Engineer: The target is large ribosomal subunit protein eL30, from jawed vertebrates: MVASKKMKKSLEPINSRLQLVMKSGKYVLGYKQTLKMIRHGKAKRVILANNCPALKKSEIEYYAMLAKTGVHHYSGNNIELGTACGKYYRVCTLAIIDPGDSDIIRSKPEQTGEK

The starting binder is a nanobody, numbered sequentially along its chain: QLQLQESGPGLVKPSETLSLTCTVSGGSISEEGAIWSWIRQPPGKGLEWIGHIDYSGSTHYNPSLKNRVTISVDTSKNQFSLKLSSVTAADTAVYYCARGDEDDGDKESRGQGTLVTVSS

Computed backbone of the complex, before any changes:
């Protein structure tokens, strides 16, 4: 039926899922706070803007690998990520501590295999 | 500890320039990573971002305000300012100054807000 095919797979579910984390969950924003939470074992998921500086990105990815924390590479830049978080400043990195009511941790593209 | 205080006229006539100053205390306006923003909330509406200036002097403005915005810093007074030109009644709002930080979201702070009414 055309109606079911008009319901496109959400290409933008991350933004709505992030907003639910902002309302109902726990998180930190910014490179220093994100790195701190990864190293303390409190980060459940990390999100990086597509223009995160290469050195910061590499360090976050390294510690996330050691902590077995999933990393999501956000398709937008740091201004877009900041807006998605409901902020009036740019955000290049963030960590989710508690997703709250959001399914952002469990919702992964099937083809990637990440859970 | 960090405190932001808006100041300026509460009443502005149409077609004139709205001018506000934010005084920062408990921290330096030149602190690395800091992003200094102006935000407003029209009556009965949500918050609208006006623009920001960062610690390096780089500015970004909301395109919907059609280049009516100028944001500047006075480091000697530890202040940053908003000028919004050619105001109309639609510019009536509570205006807030705010601090963000691109590396540390725990440094986020916002002032108490000041009502500016545009009225003839």
């Amino acid at each position: 039926m055309v109606a079911s095919k008009k319901m496109k797979k959400s290409l933008e579910p991350i933004n709505s899922r992030l907003q639910l984390v902002m309302k109902s969950g726990k998180y930190v924003l910014g490179y220093k706070q994100t790195l701190k939470m990864i190293r303390h074992g409190k980060a459940k998921r990390v999100i990086l803007a597509n223009n995160c500086p290469a050195l910061k990105k590499s360090e976050i990815e390294y510690y996330a690998m050691l902590a077995k924390t999933g990393v999501h590479h956000y398709s937008g830049n740091n201004i877009e990520l900041g807006t998605a978080c409901g902020k009036y400043y740019r955000v290049c990195t963030l960590a989710i501590i508690d997703p709250g009511d959001s399914d952002i941790i469990r919702s992964k593209p099937e083809q990637t295999g990440e859970k | 500890q960090l405190q932001l205080q808006e100041s300026g006229p509460g009443l502005v006539k149409p077609s004139e320039t709205l001018s506000l100053t934010c005084t920062v205390s408990g921290g330096s306006i030149s602190e690395e990573g800091a992003i200094w923003s102006w935000i407003r909330q029209p009556p009965g509406k949500g918050l609208e971002w006006i623009g920001h200036i960062d610690y390096s002097g780089s500015t970004h403005y909301n395109p919907s305000l059609k280049n009516r915005v100028t944001i500047s810093v006075d480091t000697s007074k530890n202040q940053f300012s908003l000028k919004l030109s050619s105001v109309t009644a639609a510019d009536t709002a509570v205006y807030y100054c705010a601090r963000g930080d691109e590396d540390d979201g725990d440094k986020e702070s916002r002032g108490q807000g000041t009502l500016v009414t545009v009225s003839s």

Analyst: All structures and binding outcomes here are computed predictions, not measurements.

Engineer: The first round changes the binder's CDR2, S to I at position 58 and H to D at position 60. What's the effect on binding?

Analyst: Positive, by prediction, so this becomes the current lead. H60 only grazed target R90, whereas D60 packs against target I79. Position 58 makes no lasting contact either way. An acid may suit the neighbourhood of an arginine, but neither substitution is tested alone.

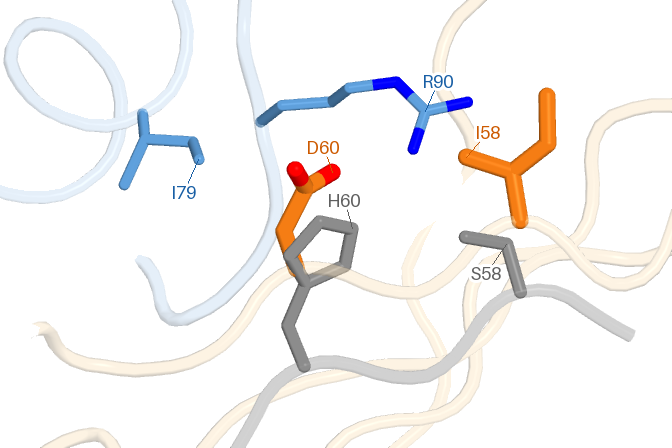
H to D at position 60 and S to I at position 58, with old side chains gray, new ones orange and target I79 and R90 blue. In every panel, a dashed line is a polar contact in that particular model; the text counts only contacts that most of the models share.

Engineer: Is a variant with S to N at position 56, I to K at position 58 and E to D at position 108 a weaker or stronger partner?

Analyst: Much weaker, the prediction suggests, with no reliable placement on the target. The two CDR2 positions had no stable contacts, but E108 in CDR3 formed a salt bridge with target K87 and hydrogen-bonded to target Y89. The shorter aspartate may not reach both.

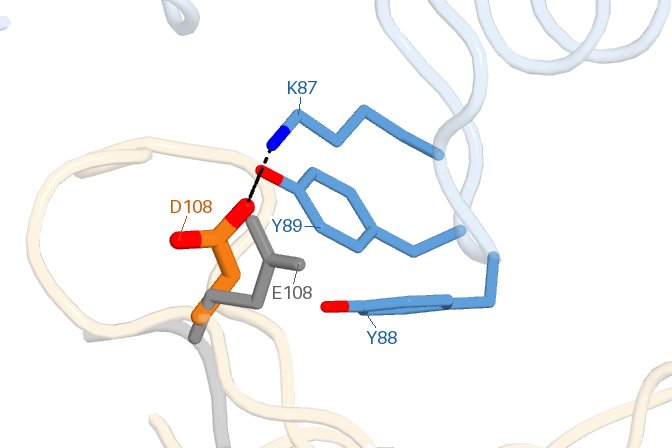
E to D at position 108, with target K87, Y88 and Y89.

Engineer: Would H to Q at position 52, D to S at position 104 and G to T at position 105 make the binder better?

Analyst: Probably not; it looks far worse, and its modelled position is uncertain. Binder H52 brushed target Y88, Y89 and R90, D104 hydrogen-bonded to target Q33, and G105 paired backbones with target L29. Threonine may resist a backbone shape that glycine adopts easily, though any of the three could be responsible.

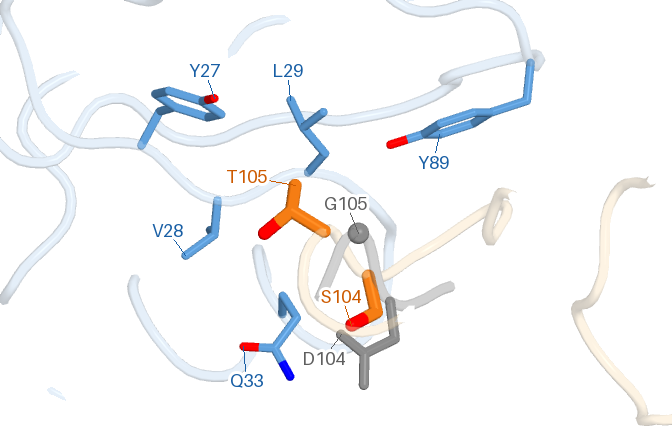
G to T at position 105 and D to S at position 104, overlaid on the earlier pose near target L29 and Q33.

Engineer: Rate H to Q at position 52 on its own.

Analyst: Very harmful, most likely: no dependable complex is predicted. The histidine's light contacts understate its importance. Perhaps its flat ring fits beside target Y89 and R90 in a way flexible glutamine cannot.

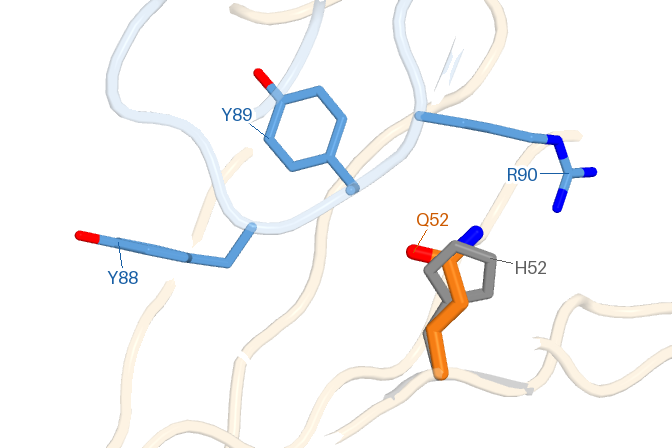
H to Q at position 52, overlaid on the earlier pose with target Y88, Y89 and R90.

Engineer: Which way does affinity move with S to M at position 37, D to Q at position 103 and D to Y at position 106?

Analyst: Sharply downward in the prediction, leaving no clear binding mode. S37 in CDR1 hydrogen-bonded to the backbone of target Y88, D103 formed a salt bridge with target K56, and D106 skimmed target Q33. Losing the hydroxyl or the bridging charge could each matter.

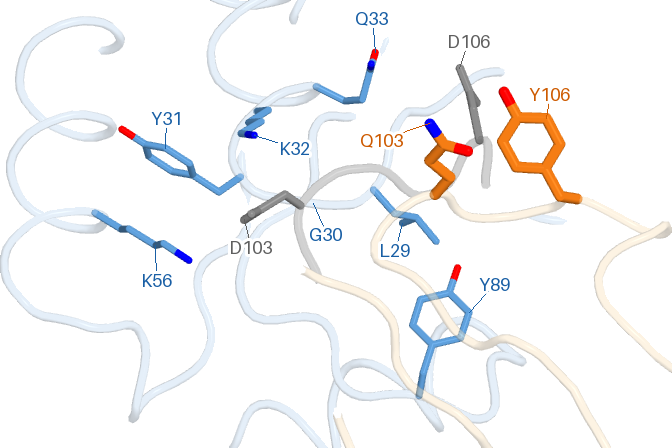
D to Q at position 103 and D to Y at position 106, overlaid on the earlier pose near target K32, Q33 and K56.

Engineer: What would you expect from I to L at position 35?

Analyst: Expect much weaker binding, with no settled pose. I35 in CDR1 rested against target Y89 and R90. Leucine is just as large and similarly hydrophobic, so the branching pattern seems to matter.

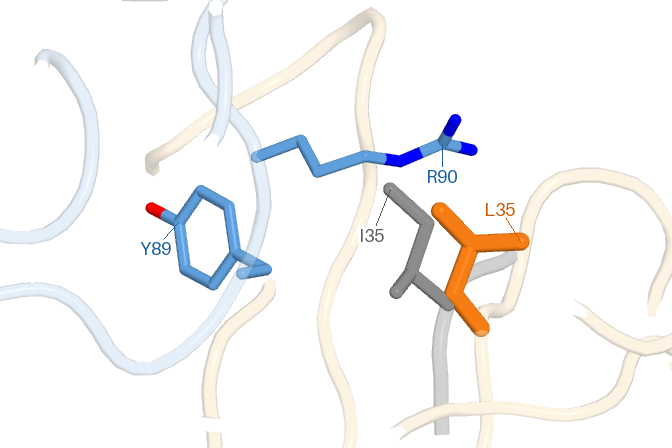
I to L at position 35, with target Y89 and R90.

Engineer: What's the effect of I to V at position 35, D to A at position 60 and G to W at position 100?

Analyst: Strongly negative, as computed, and the docking becomes unreliable. Two side chains shrink where they packed, I35 against target Y89 and R90 and D60 against target I79. Meanwhile, tryptophan may crowd target Y89, which G100 in CDR3 just reached. These effects can't be separated.

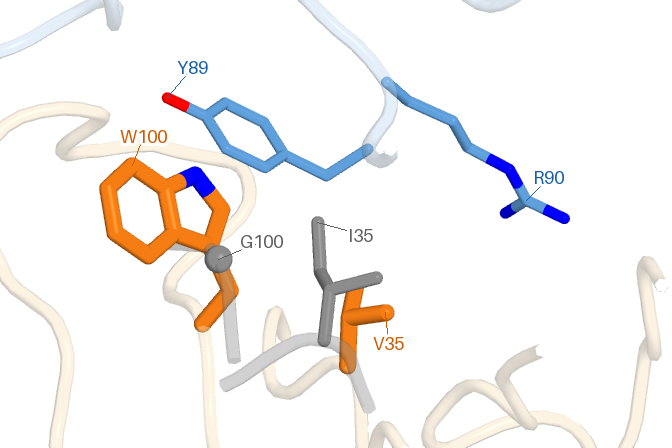
G to W at position 100 and I to V at position 35, with target Y89 and R90.

Engineer: Does E to L at position 108 give a weaker or stronger partner?

Analyst: Far weaker, it appears, with no trustworthy complex predicted. Leucine can neither pair with the charge of target K87 nor hydrogen-bond to target Y89. Hydrophobic packing alone seems a poor replacement for glutamate's polar contacts.

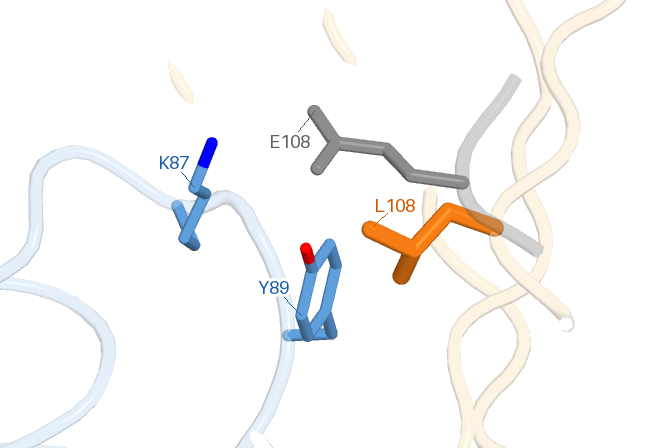
E to L at position 108, with target K87 and Y89.

Engineer: Would D to H at position 60 and D to P at position 106 improve the binder?

Analyst: Probably not; it is predicted to be far worse and can't be placed with confidence. Restoring histidine removes the aspartate that lay against target I79, while proline could distort CDR3 near target Q33. The starting design docked with H60, which casts suspicion on proline without proving it.

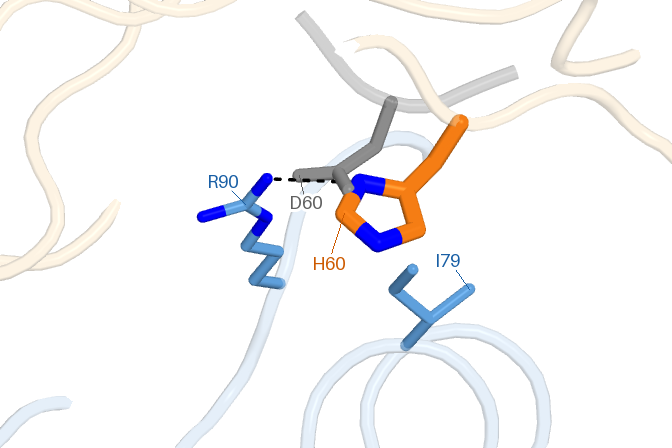
D to H at position 60, with target I79 and R90.

Engineer: Rate I to K at position 58 with E to D at position 108, this time leaving position 56 alone.

Analyst: Harmful, most likely, though the predicted drop is smaller than in the second round. The pose is again uncertain. Shortening the acid that reached target K87 and Y89 remains a plausible cause, but the new lysine may contribute.

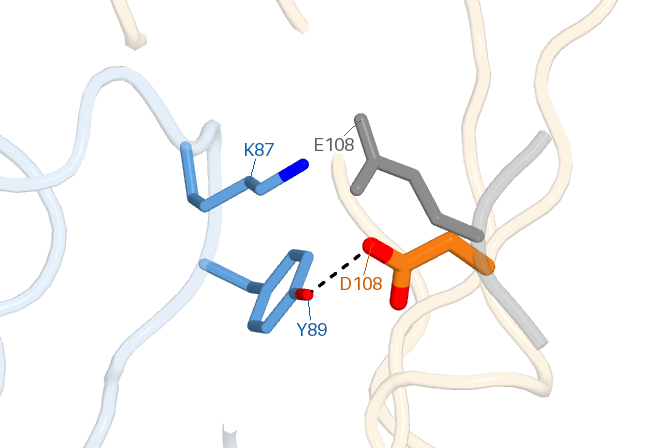
E to D at position 108, with target K87 and Y89.

Engineer: Where does affinity go with D to P at position 54 and D to E at position 101?

Analyst: Steeply downward, by prediction, without a convincing complex. D54 in CDR2 packed against target R90 and formed a salt bridge with it, while D101 only brushed target Y89. Proline removes the charge and constrains the backbone, making it the likelier cause.

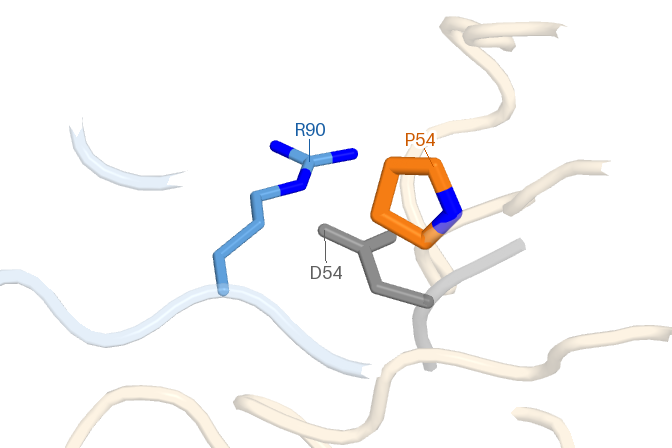
D to P at position 54, with target R90.

Engineer: What should I expect from D to S at position 106?

Analyst: Expect much stronger binding, probably; this becomes the current lead. D106 grazed target Q33, and serine has no persistent contact, so the gains come elsewhere. Framework W49 hydrogen-bonds to the backbone of target Y88, H52 packs against target Y89, and E102 pairs backbones with target Y31. Removing a little-used charge from the very acidic CDR3 may help the binder settle.

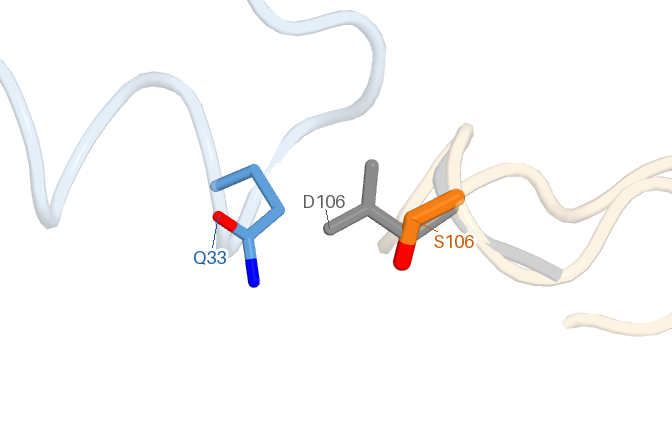
D to S at position 106, with target Q33.

Engineer: What's the effect on that lead of S to L at position 37, H to E at position 52 and D to Y at position 101?

Analyst: Heavily negative, with no credible pose predicted. The binder gives up the hydroxyl bonded to target Y88 and the ring lying against target Y89 and R90. Position 101 also gains bulk beside that Y89. All three could disturb the fit around one target loop.

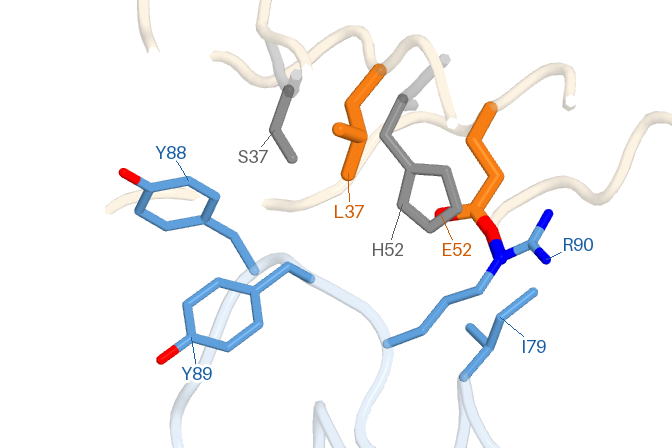
H to E at position 52 and S to L at position 37, with target I79, Y88, Y89 and R90.

Engineer: Is the binder weaker or stronger with only S to I at position 37?

Analyst: Weaker, the prediction indicates. Isoleucine packs against target Y88 and Y89 but sacrifices serine's hydrogen bond. Binder W49 also loses its packing with target I79, H52 its packing with target R90, and E102 a salt bridge with target K56. The extra bulk may push the surfaces out of register.

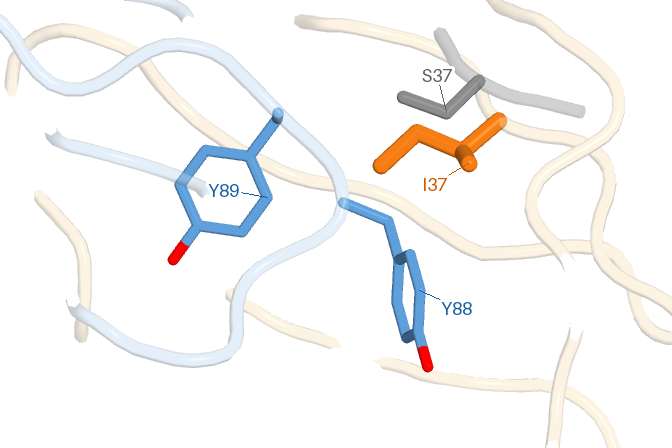
S to I at position 37, with target Y88 and Y89.

Engineer: Would G to S at position 33, S to K at position 56 and G to R at position 57 make the binder better?

Analyst: Probably, yes. Predicted binding improves, and all three join the current lead. None of these CDR1 and CDR2 positions holds a stable target contact before or after. Binder E102 even loses its salt bridge with target K56, and E108 its packing against target Y89. The contacts don't explain this gain.

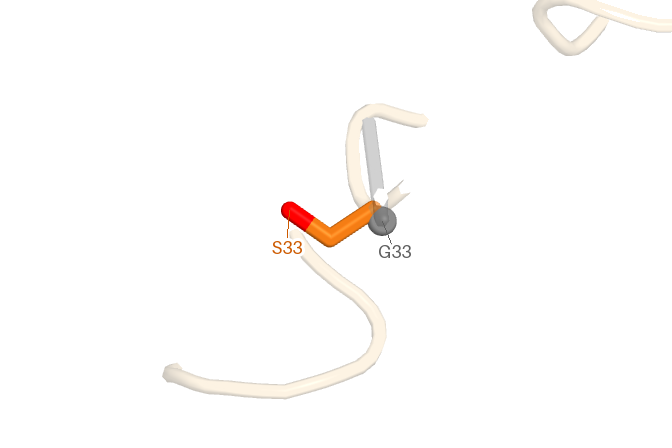
G to S at position 33, with no target residue close enough to draw.

Engineer: Rate I to E at position 35, G to F at position 105 and E to Y at position 108.

Analyst: Very harmful, most likely; the modelled binder finds no firm placement. A charge replaces the hydrophobic group against target Y89 and R90, a bulky residue replaces the glycine paired with target L29, and the acid facing target K87 disappears. Any of these could account for it.

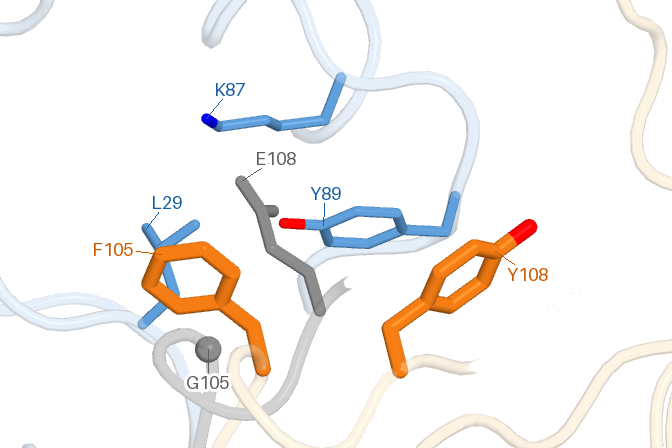
G to F at position 105 and E to Y at position 108, with target L29, K87 and Y89.

Engineer: Which direction does affinity take with I to Y at position 35, R to G at position 57 and S to D at position 106?

Analyst: Far downward, as modelled. Y35 packs and hydrogen-bonds with target R90 but no longer packs against target Y89, and D106 again skims target Q33. Binder H52 and E102 gain contacts with target R90, and E102 with target N78. However, H52 loses its packing with target Y89, D54 its salt bridge with target R90, and E102 its backbone bond with target Y31. Two of those contacts arrived with S106, so reversing that substitution may share the blame.

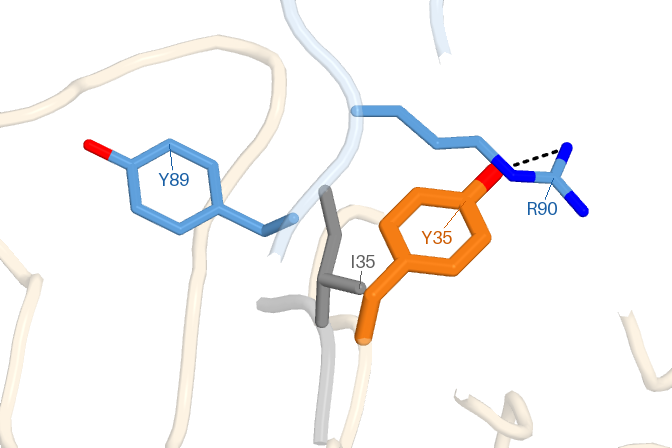
I to Y at position 35, with target Y89 and R90.

Engineer: What would you expect from G to A at position 100?

Analyst: Expect weaker binding, likely. Glycine hardly met target Y89, whereas alanine packs against it, as does binder E108 again. The added contacts don't account for the decline; perhaps CDR3 needs glycine's backbone freedom.

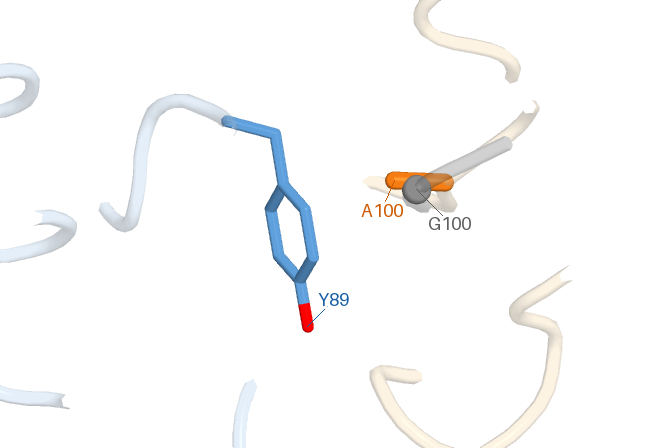
G to A at position 100, with target Y89.

Engineer: What's the effect of I to V at position 35, D to Y at position 60 and E to Y at position 102?

Analyst: Strongly negative in the prediction, with no well-defined complex. In the current lead, D60 and E102 both form salt bridges with target R90, and I35 lies against it. Tyrosines can't supply those charges and valine offers less surface, so together they probably undo the site holding that arginine.

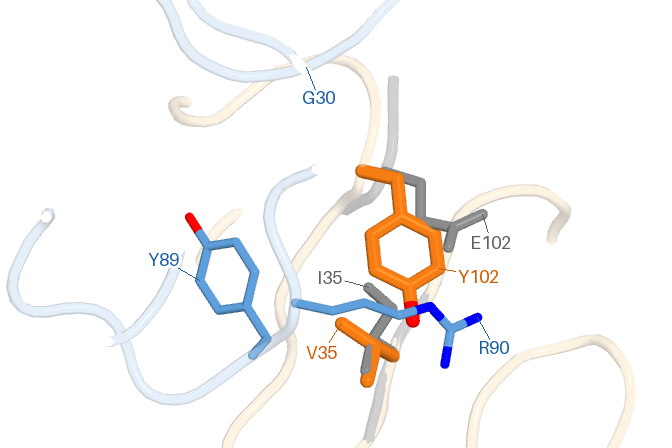
E to Y at position 102 and I to V at position 35, overlaid on the earlier pose with target G30, Y89 and R90.

Engineer: Which design comes out best overall?

Analyst: The lead from round fifteen, predicted to bind far better than the start, with a confidently modelled interface. It carries S33, K56, R57, I58, D60 and S106: QLQLQESGPGLVKPSETLSLTCTVSGGSISEESAIWSWIRQPPGKGLEWIGHIDYKRITDYNPSLKNRVTISVDTSKNQFSLKLSSVTAADTAVYYCARGDEDDGSKESRGQGTLVTVSS

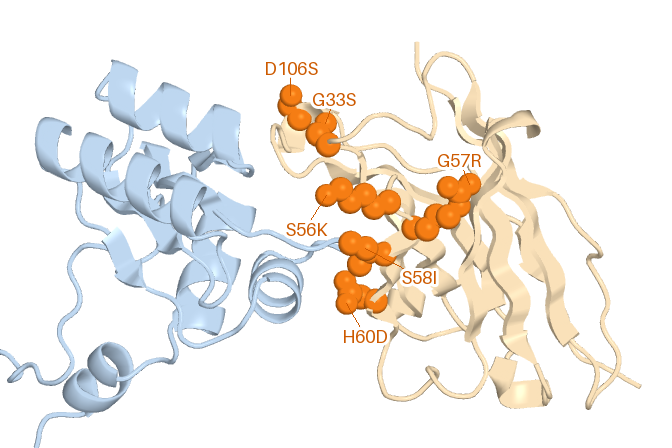
The final complex, with the target pale blue, the binder pale orange and side chains that differ from the start as orange spheres.

Engineer: What does this target want from a binder?

Analyst: The predictions favor a close fit around the target loop from K87 to R90. Binder acids D54, D60 and E102 surround target R90, while glutamate at 108 reaches target K87 and Y89. Binder I35 and the H52 ring lie against target Y89 and R90. Hydrophobic framework residues I39, L47 and W49 cover target Y88, whose backbone bonds to the small, polar S37.

They also favor a CDR3 that pairs backbones with target L29 and Y31 to Q33, keeping glycine at 100, probably also at 105, and serine rather than aspartate at 106. They disfavor reshaping I35, replacing H52, enlarging S37 or removing the bridging acids, and extra packing alone is no assurance of better predicted binding.